Designing a minibinder for a Pseudonocardia 2'-5' RNA ligase

How does a small protein hold on to a surface that mixes acidic loops, aromatic rings and nonpolar side chains? Charged and polar groups need partners to replace the water they lose, while nonpolar groups need a close fit. This is the problem that the 2'-5' RNA ligase of Pseudonocardia poses for a 65-residue minibinder.

The target sequence: MEPTLSAVVVPVPEAEPRVGALRAESDPSAALGVPAHVTIMFPFLPPARLDDGARAALGAVLAGAPAFDVAFERVAWFDEDVVWWAPEPADPFVALTRAVSARFGLQPYEGVHGDDVTPHLTIAHWAPLPRLRAAAAEVAAGPPLRATVRSAVLMTGSREPGSWTTVAELPLGGG

The starting binder: MTLEERAKKLMQIAKRALEKHPGEIELKEELDELIAMGYGEEGREKAREVLKKLRDKFPGYFLMF

Modelled complex:
């Protein structure tokens, strides 16, 4: 199967024990093969445009940003539709999105959110409200999660289940 | 965020998405009907329905990430 889409994401493997089952139940990206993550840029370039030059340019953008520590403590919502874990600080993620946007002339989600960039780790997406509330309560009942972000990944995939795979690791620079 | 502010935000997202897809006549008409409904709960619920249809048709917006 040929991929039709690409994304730049920060995987958060430390979150998998806390959110993995909830995401499997209620986040369509999990069924597509995307691990627990904070999105930097989706959609990224069409897969046919991911030549050696594009991949090198992307790597250089990510290498220009320092690695950073993050905590996930607060559970938040987009309306009544999406429950997510809020990274603190958010600003380093915003900076990565802005850098990729500037280098490639891309806007997150094709610009439908205007200038708003809200880094988030999805827990549950467009499930019945009682399920969203239960997911939020479950994550909120546990301790904060701490992690260090040292890389992003370039993924490609399609709308088909299991189709998303990592095609490059994108190390951040030295702190 | 108030119900009115939530409805307005959802309608703005739908409007931006539809500006990129002028051939989506039925969804455009649904959005125009939303504006006429105002920003109450019925308007918010309708905006969510339009966004769900857009999500299903155009995965690049806010769907899977």
């Amino acid at each position: 199967m040929e991929p039709t889409l690409s994304a730049v994401v920060v995987p958060v493997p430390e979150a998998e024990p806390r959110v993995g089952a909830l995401r499997a139940e209620s986040d369509p990206s999990a069924a597509l093969g995307v691990p627990a993550h904070v999105t930097i840029m989706f959609p990224f370039l069409p897969p046919a445009r991911l030549d050696d030059g594009a991949r090198a340019a992307l790597g250089a953008v990510l290498a220009g940003a320092p690695a950073f520590d993050v905590a996930f403590e607060r559970v938040a919502w987009f309306d009544e539709d999406v429950v997510w874990w809020a990274p603190e600080p958010a600003d380093p993620f915003v900076a990565l999105t802005r850098a990729v946007s500037a280098r490639f002339g891309l806007q997150p989600y094709e610009g439908v959110h205007g200038d708003d960039v809200t880094p988030h780790l999805t827990i549950a997406h467009w499930a019945p409200l009682p399920r969203l509330r239960a997911a939020a309560a479950e994550v909120a009942a546990g301790p904060p999660l701490r992690a260090t972000v040292r890389s992003a990944v370039l993924m490609t995939g399609s709308r088909e289940p299991g189709s998303w795979t990592t095609v490059a690791e994108l190390p951040l620079g030295g702190g | 965020m108030t119900l009115e502010e939530r409805a307005k935000k959802l309608m703005q997202i739908a409007k931006r998405a539809l500006e990129k897809h002028p051939g989506e006549i039925e969804l455009k008409e649904e959005l125009d009907e939303l504006i006429a409904m105002g920003y109450g709960e019925e308007g918010r619920e309708k905006a969510r329905e339009v966004l769900k249809k857009l999500r299903d048709k155009f995965p690049g917006y806010f769907l899977m990430f």

All structures and outcomes here are predictions, with no laboratory measurement behind them. Each trial makes one or two swaps in the running best, which at first is the starting binder.

Q: What happens with Leu63Gln, in the binder's tail loop?

A: It scores below the starting design. Leu63 has no steady partner on the target, yet with glutamine the binder cannot be placed reliably. The contacts do not explain this, though a nonpolar side chain may help shape the tail.

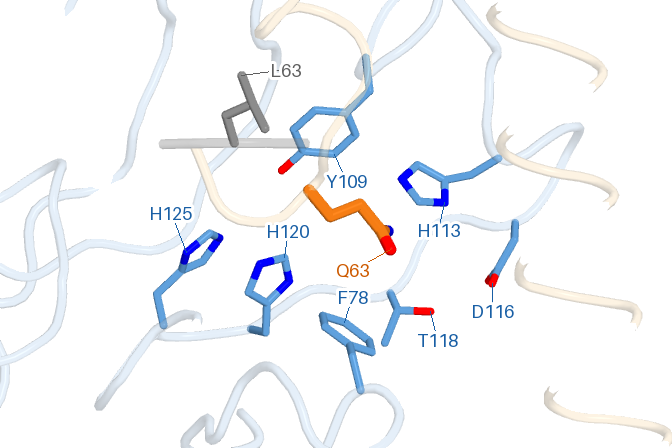
Leu63Gln overlaid on the earlier pose, with the old side chain gray, the new one orange, and target residues including Phe78, Tyr109 and His120 blue. Only one of the repeated predictions is pictured each time, with dashes for its possible hydrogen bonds; the text goes by what most predictions agree on, which may be fewer bonds.

Q: How does Arg48Leu fare in the third helix?

A: It is computed to be strongly unfavorable. Arg48 forms a salt bridge with the target's Asp81, and the leucine variant has no dependable binding position. Leucine cannot pair with a carboxylate, so the missing charge is a likely cause.

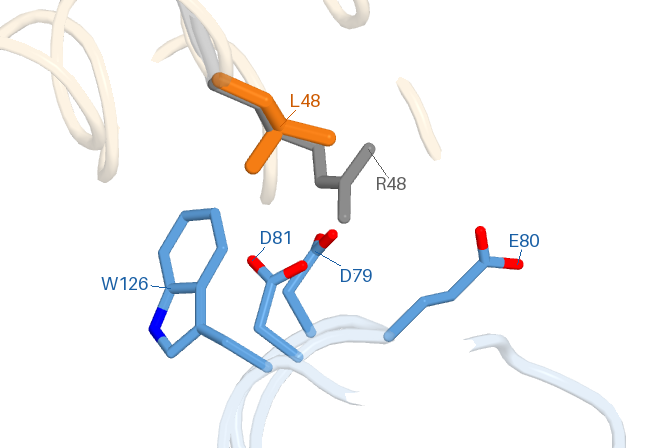
Arg48Leu overlaid on the earlier pose, beside target Asp79, Glu80, Asp81 and Trp126.

Q: One turn along that helix, what does Lys52Ser do?

A: The modelled interaction gets weaker. Lys52 lies against the target's Trp126, and with serine the binder's placement becomes uncertain. Lysine's long carbon chain can cover an aromatic ring that serine is probably too short to reach.

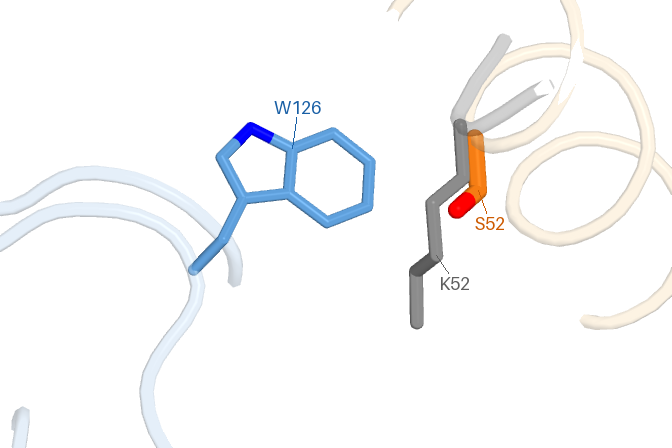
Lys52Ser overlaid on the earlier pose, beside target Trp126.

Q: What about Arg16Trp in the first helix, together with Phe62Lys in the tail?

A: The pair is predicted to be harmful. Arg16 rests on the target's Val112 and hydrogen bonds to its backbone, while Phe62 only grazes target Tyr109. No reliable arrangement emerges for the variant. Losing the arginine's hold may matter, but the two swaps cannot be judged separately.

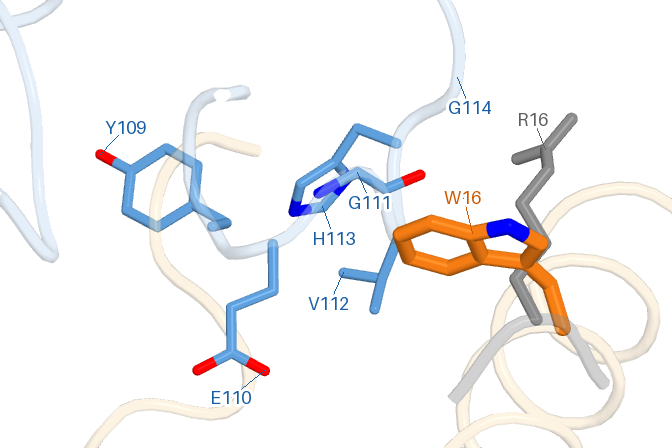
Arg16Trp overlaid on the earlier pose, near the target loop from Tyr109 to Gly114.

Q: Where does Arg55Ser, in the third helix, leave the design?

A: The swap is predicted to be harmless, with no gain, so the starting design stays. Arg55 leans on the target's Trp126, whereas serine makes no lasting contact. That contact seems dispensable, although Lys52 meets the same residue and does not tolerate serine.

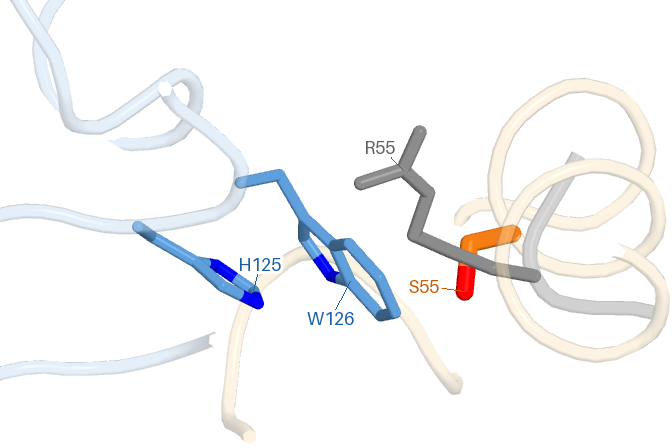
Arg55Ser beside target His125 and Trp126.

Q: Back at position 52, what comes of Lys52Glu?

A: It scores far below the running best. Where lysine lay on target Trp126, there is now no trustworthy model of the complex. Glutamate does more damage than serine, which suggests that charge matters along with length, perhaps through repulsion from the target's acidic loop, Asp79 to Asp81.

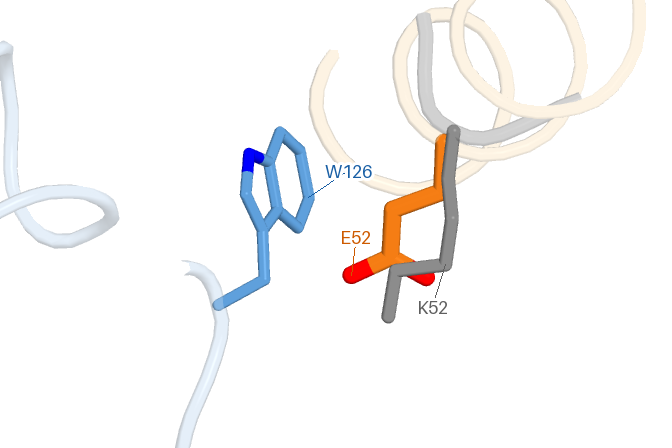
Lys52Glu overlaid on the earlier pose, next to target Trp126.

Q: At the tip of the binder's tail, what does Phe65Met do?

A: The modelled interaction gets much stronger, and this variant becomes the running best. Phe65 sits among the target's Ala7, Val9, Val34, His37, Phe42, Tyr109 and Trp164. Met65 instead lies against Phe78, Tyr109 and His113, and its backbone hydrogen bonds to Thr122 in place of Tyr109 and His120.

Elsewhere, the binder's Tyr61 and Phe62 gain contacts with target His113, and its Lys20 reaches target Val112 as Ile13 leaves it. Flexible methionine may let the whole tail settle more comfortably than a rigid ring allows.

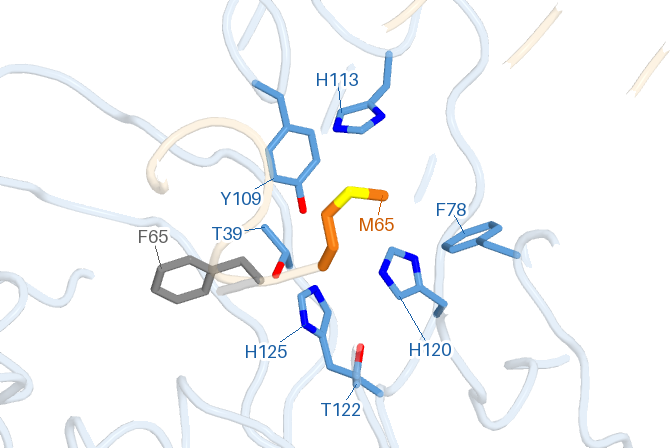
Phe65Met among target residues including Phe78, Tyr109, His113 and Thr122.

Q: With Met65 carried forward, how does Tyr61Phe fare in the same loop?

A: It is predicted to be very harmful. Either ring touches the target's Val112, but the hydrogen bond from residue 61's backbone to target His113 disappears. Binder Lys20 also leaves Val112, while Met64 gains target Trp164. The swap removes only a hydroxyl, and the lost bond belongs to the backbone, so the effect is probably an indirect shift of the loop.

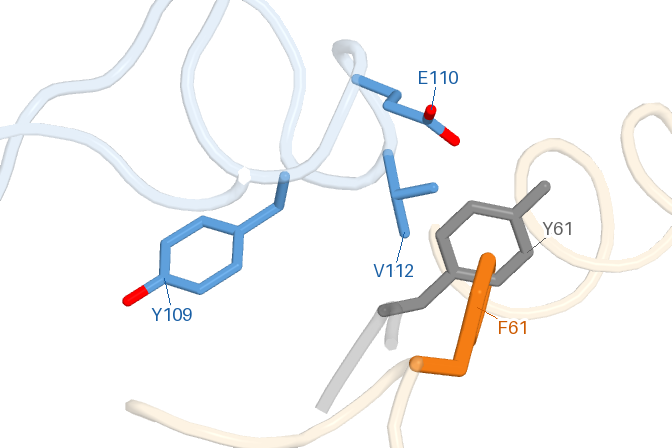
Tyr61Phe beside target Tyr109, Glu110 and Val112.

Q: What if the first helix takes both Ile13Thr and Arg16Gln?

A: The variant scores about level with the running best and is not kept. Thr13 touches the target's His113 as isoleucine does. Gln16 preserves arginine's contacts with target Val112 and adds a hydrogen bond to the backbone of Gly111, while binder Lys9 bonds to that of His113. Position 16 apparently can do its job without a charge.

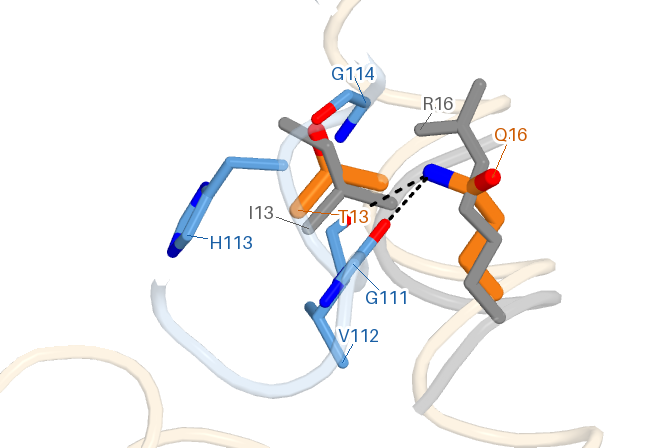
Ile13Thr and Arg16Gln with target Gly111, Val112, His113 and Gly114.

Q: In that same helix, what is the effect of Ala17Ile?

A: It is computed to be favorable and joins Met65 in the running best. Both side chains meet the target's Val112, but the larger isoleucine plausibly covers it more fully. Binder Lys20 also gains a salt bridge with target Glu110, which may contribute, while Phe62 parts from target His113.

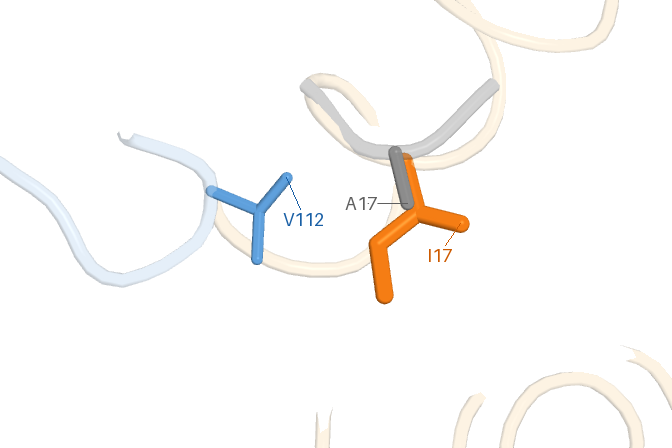
Ala17Ile beside target Val112.

Q: Returning to the third helix, what happens with Arg48Lys?

A: The modelled interaction gets weaker. Arg48 now forms salt bridges with the target's Asp79 and Asp81. Lysine keeps them and also touches target Trp126, so the contacts offer no clear explanation. Arginine's flat guanidinium group may simply pair with these carboxylates in better geometry.

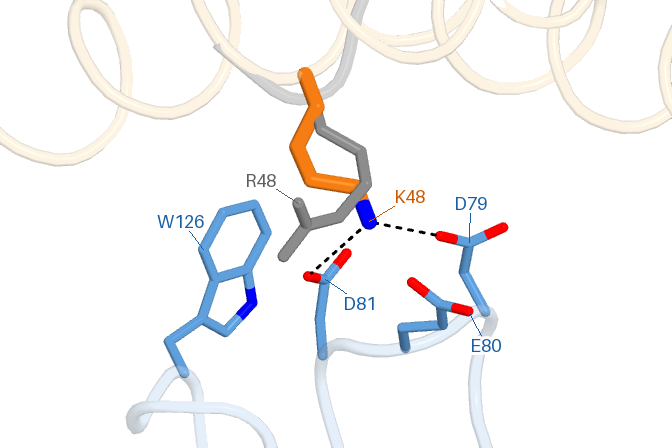
Arg48Lys with target Asp79, Glu80, Asp81 and Trp126.

Q: How does the tail respond to Phe62Lys combined with Met64Phe?

A: The combination scores far below the running best. Phe62 touches the target's Trp126 and bonds through its backbone to His125, whereas lysine merely rests against His125. Met64 lies on target Val34 and Phe42, and phenylalanine extends this to Ala7, Val9, His37 and Trp164.

Meanwhile, binder Lys20 loses its salt bridge and Tyr61 its backbone bond, and Glu45 approaches the like-charged target Glu80, although Lys9 pairs with target Asp116. Phe64 occupies much the same pocket as the original Phe65 and may pull the tail out of place, but either swap could be responsible.

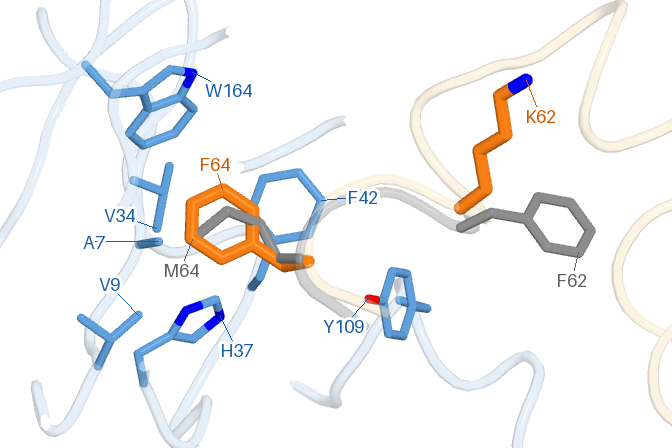
Phe62Lys and Met64Phe with target residues including Val34, His37, Phe42 and Trp164.

Q: What follows from Glu45Gln in the third helix, plus Gly60Asn in the tail?

A: The pair is predicted to be helpful, and both swaps enter the running best. Glu45 has no stable target contact, while neutral Gln45 hydrogen bonds to the target's Glu80. Gly60 only brushes target Phe42 and Tyr109, while Asn60 settles against Leu5. Binder Arg48 also meets Glu80, though Glu41 brings a like charge near it. Less negative charge, added packing, or both could explain the gain.

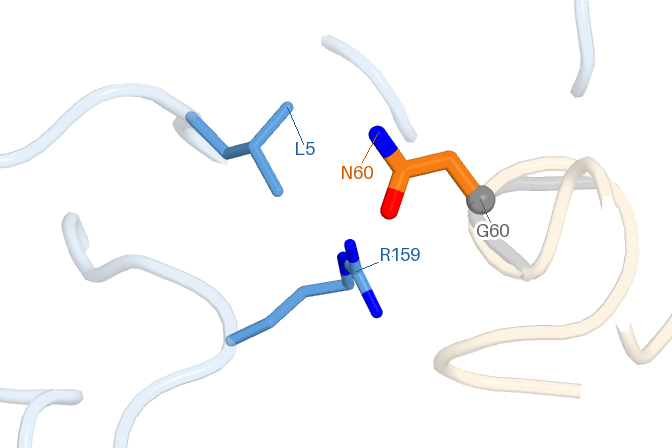
Gly60Asn beside target Leu5 and Arg159.

Q: Early in the first helix, what does Arg6Val do?

A: It is computed to be unfavorable. Arg6 makes a salt bridge with the target's Asp79, which valine scarcely reaches. Binder Leu10 also leaves Asp79, and Gln45 loses its bond to Glu80, so the arginine may help hold this whole face against the acidic loop.

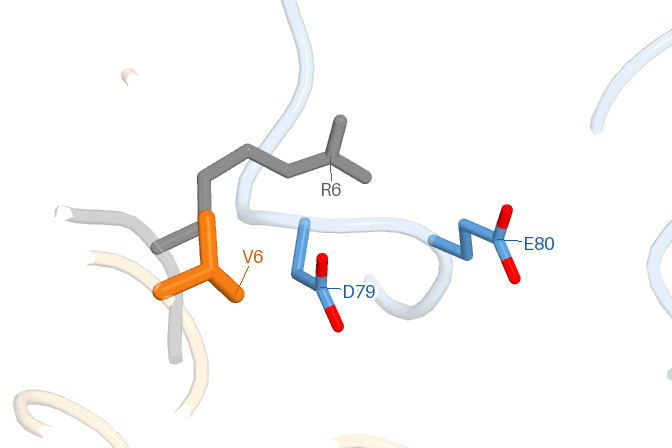
Arg6Val beside target Asp79 and Glu80.

Q: What of Leu10Tyr and Arg55Tyr, in the first and third helices?

A: Together they are computed to be neutral, and the running best stands. Leu10 touches the target's Asp79, while Tyr10 touches and hydrogen bonds to both Asp79 and Asp81. Tyr55 keeps arginine's contact with target Trp126 and adds a bond to His125. However, binder Gln45 and Arg48 let go of target Glu80 as Arg6 pairs with it, so gains and losses may cancel.

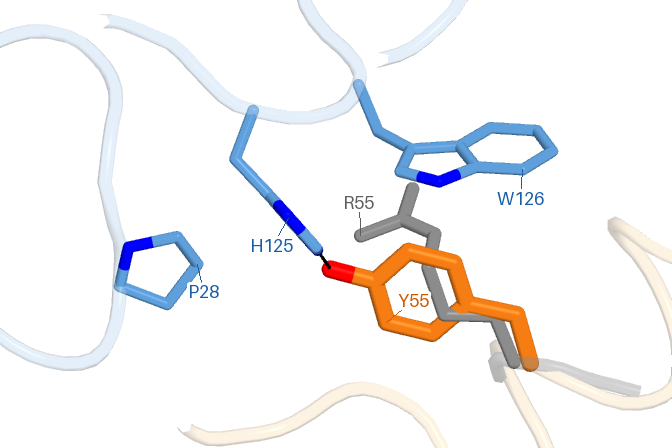
Arg55Tyr with target Pro28, His125 and Trp126.

Q: How does Leu51Val, in the third helix, compare?

A: It is predicted to be harmless but no better, and is not carried forward. Leucine and valine both lie against the target's Trp126, so the smaller side chain seems sufficient. Binder Arg55, Phe62 and Met64 gain contacts and Leu10 loses its hold on Asp79, with little net effect.

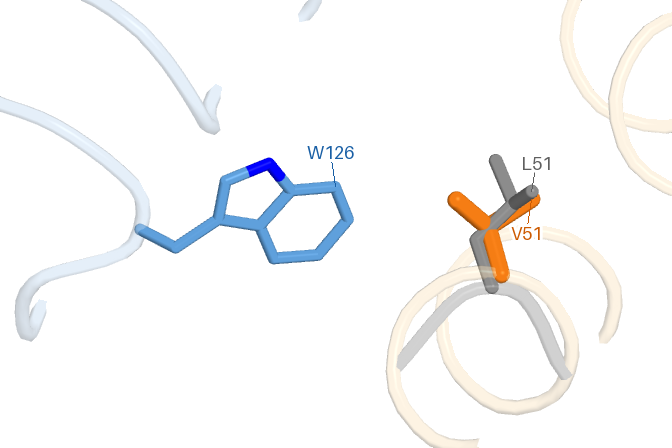
Leu51Val beside target Trp126.

The best design overall carries Ala17Ile, Glu45Gln, Gly60Asn and Phe65Met. It scores far above the start, and its interface is predicted with confidence.

Its sequence: MTLEERAKKLMQIAKRILEKHPGEIELKEELDELIAMGYGEEGRQKAREVLKKLRDKFPNYFLMM

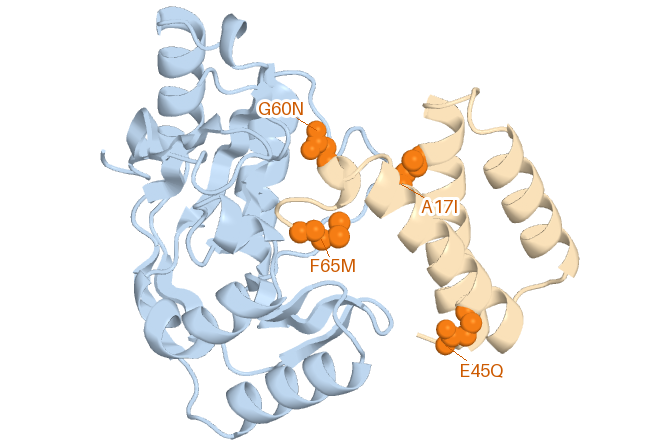
The whole final complex, with the target pale blue, the binder pale orange, and side chains that differ from the start as orange spheres.

So what does this target want? Facing its acidic loop, the predictions favor arginine at binder positions 6 and 48, with Arg44 also forming salt bridges. Its Val112 loop favors nonpolar bulk at 17 and accepts arginine or glutamine at 16. Its Trp126 is best met by lysine at 52, while 51 and 55 are more forgiving. In the tail, the predictions favor Tyr61 and flexible Met65. They also favor Gln45 with Asn60, and Phe62 with Met64, though only as tested pairs.

The predictions argue against an acid at 52, removing the charge at 6 or 48, dropping the hydroxyl at 61, or putting glutamine at 63, where the final design's leucine lies against target Ser29, Leu32 and Phe42. They also caution against adding aromatic bulk just to touch more of the target, since contacts gained in one place can come with losses in another.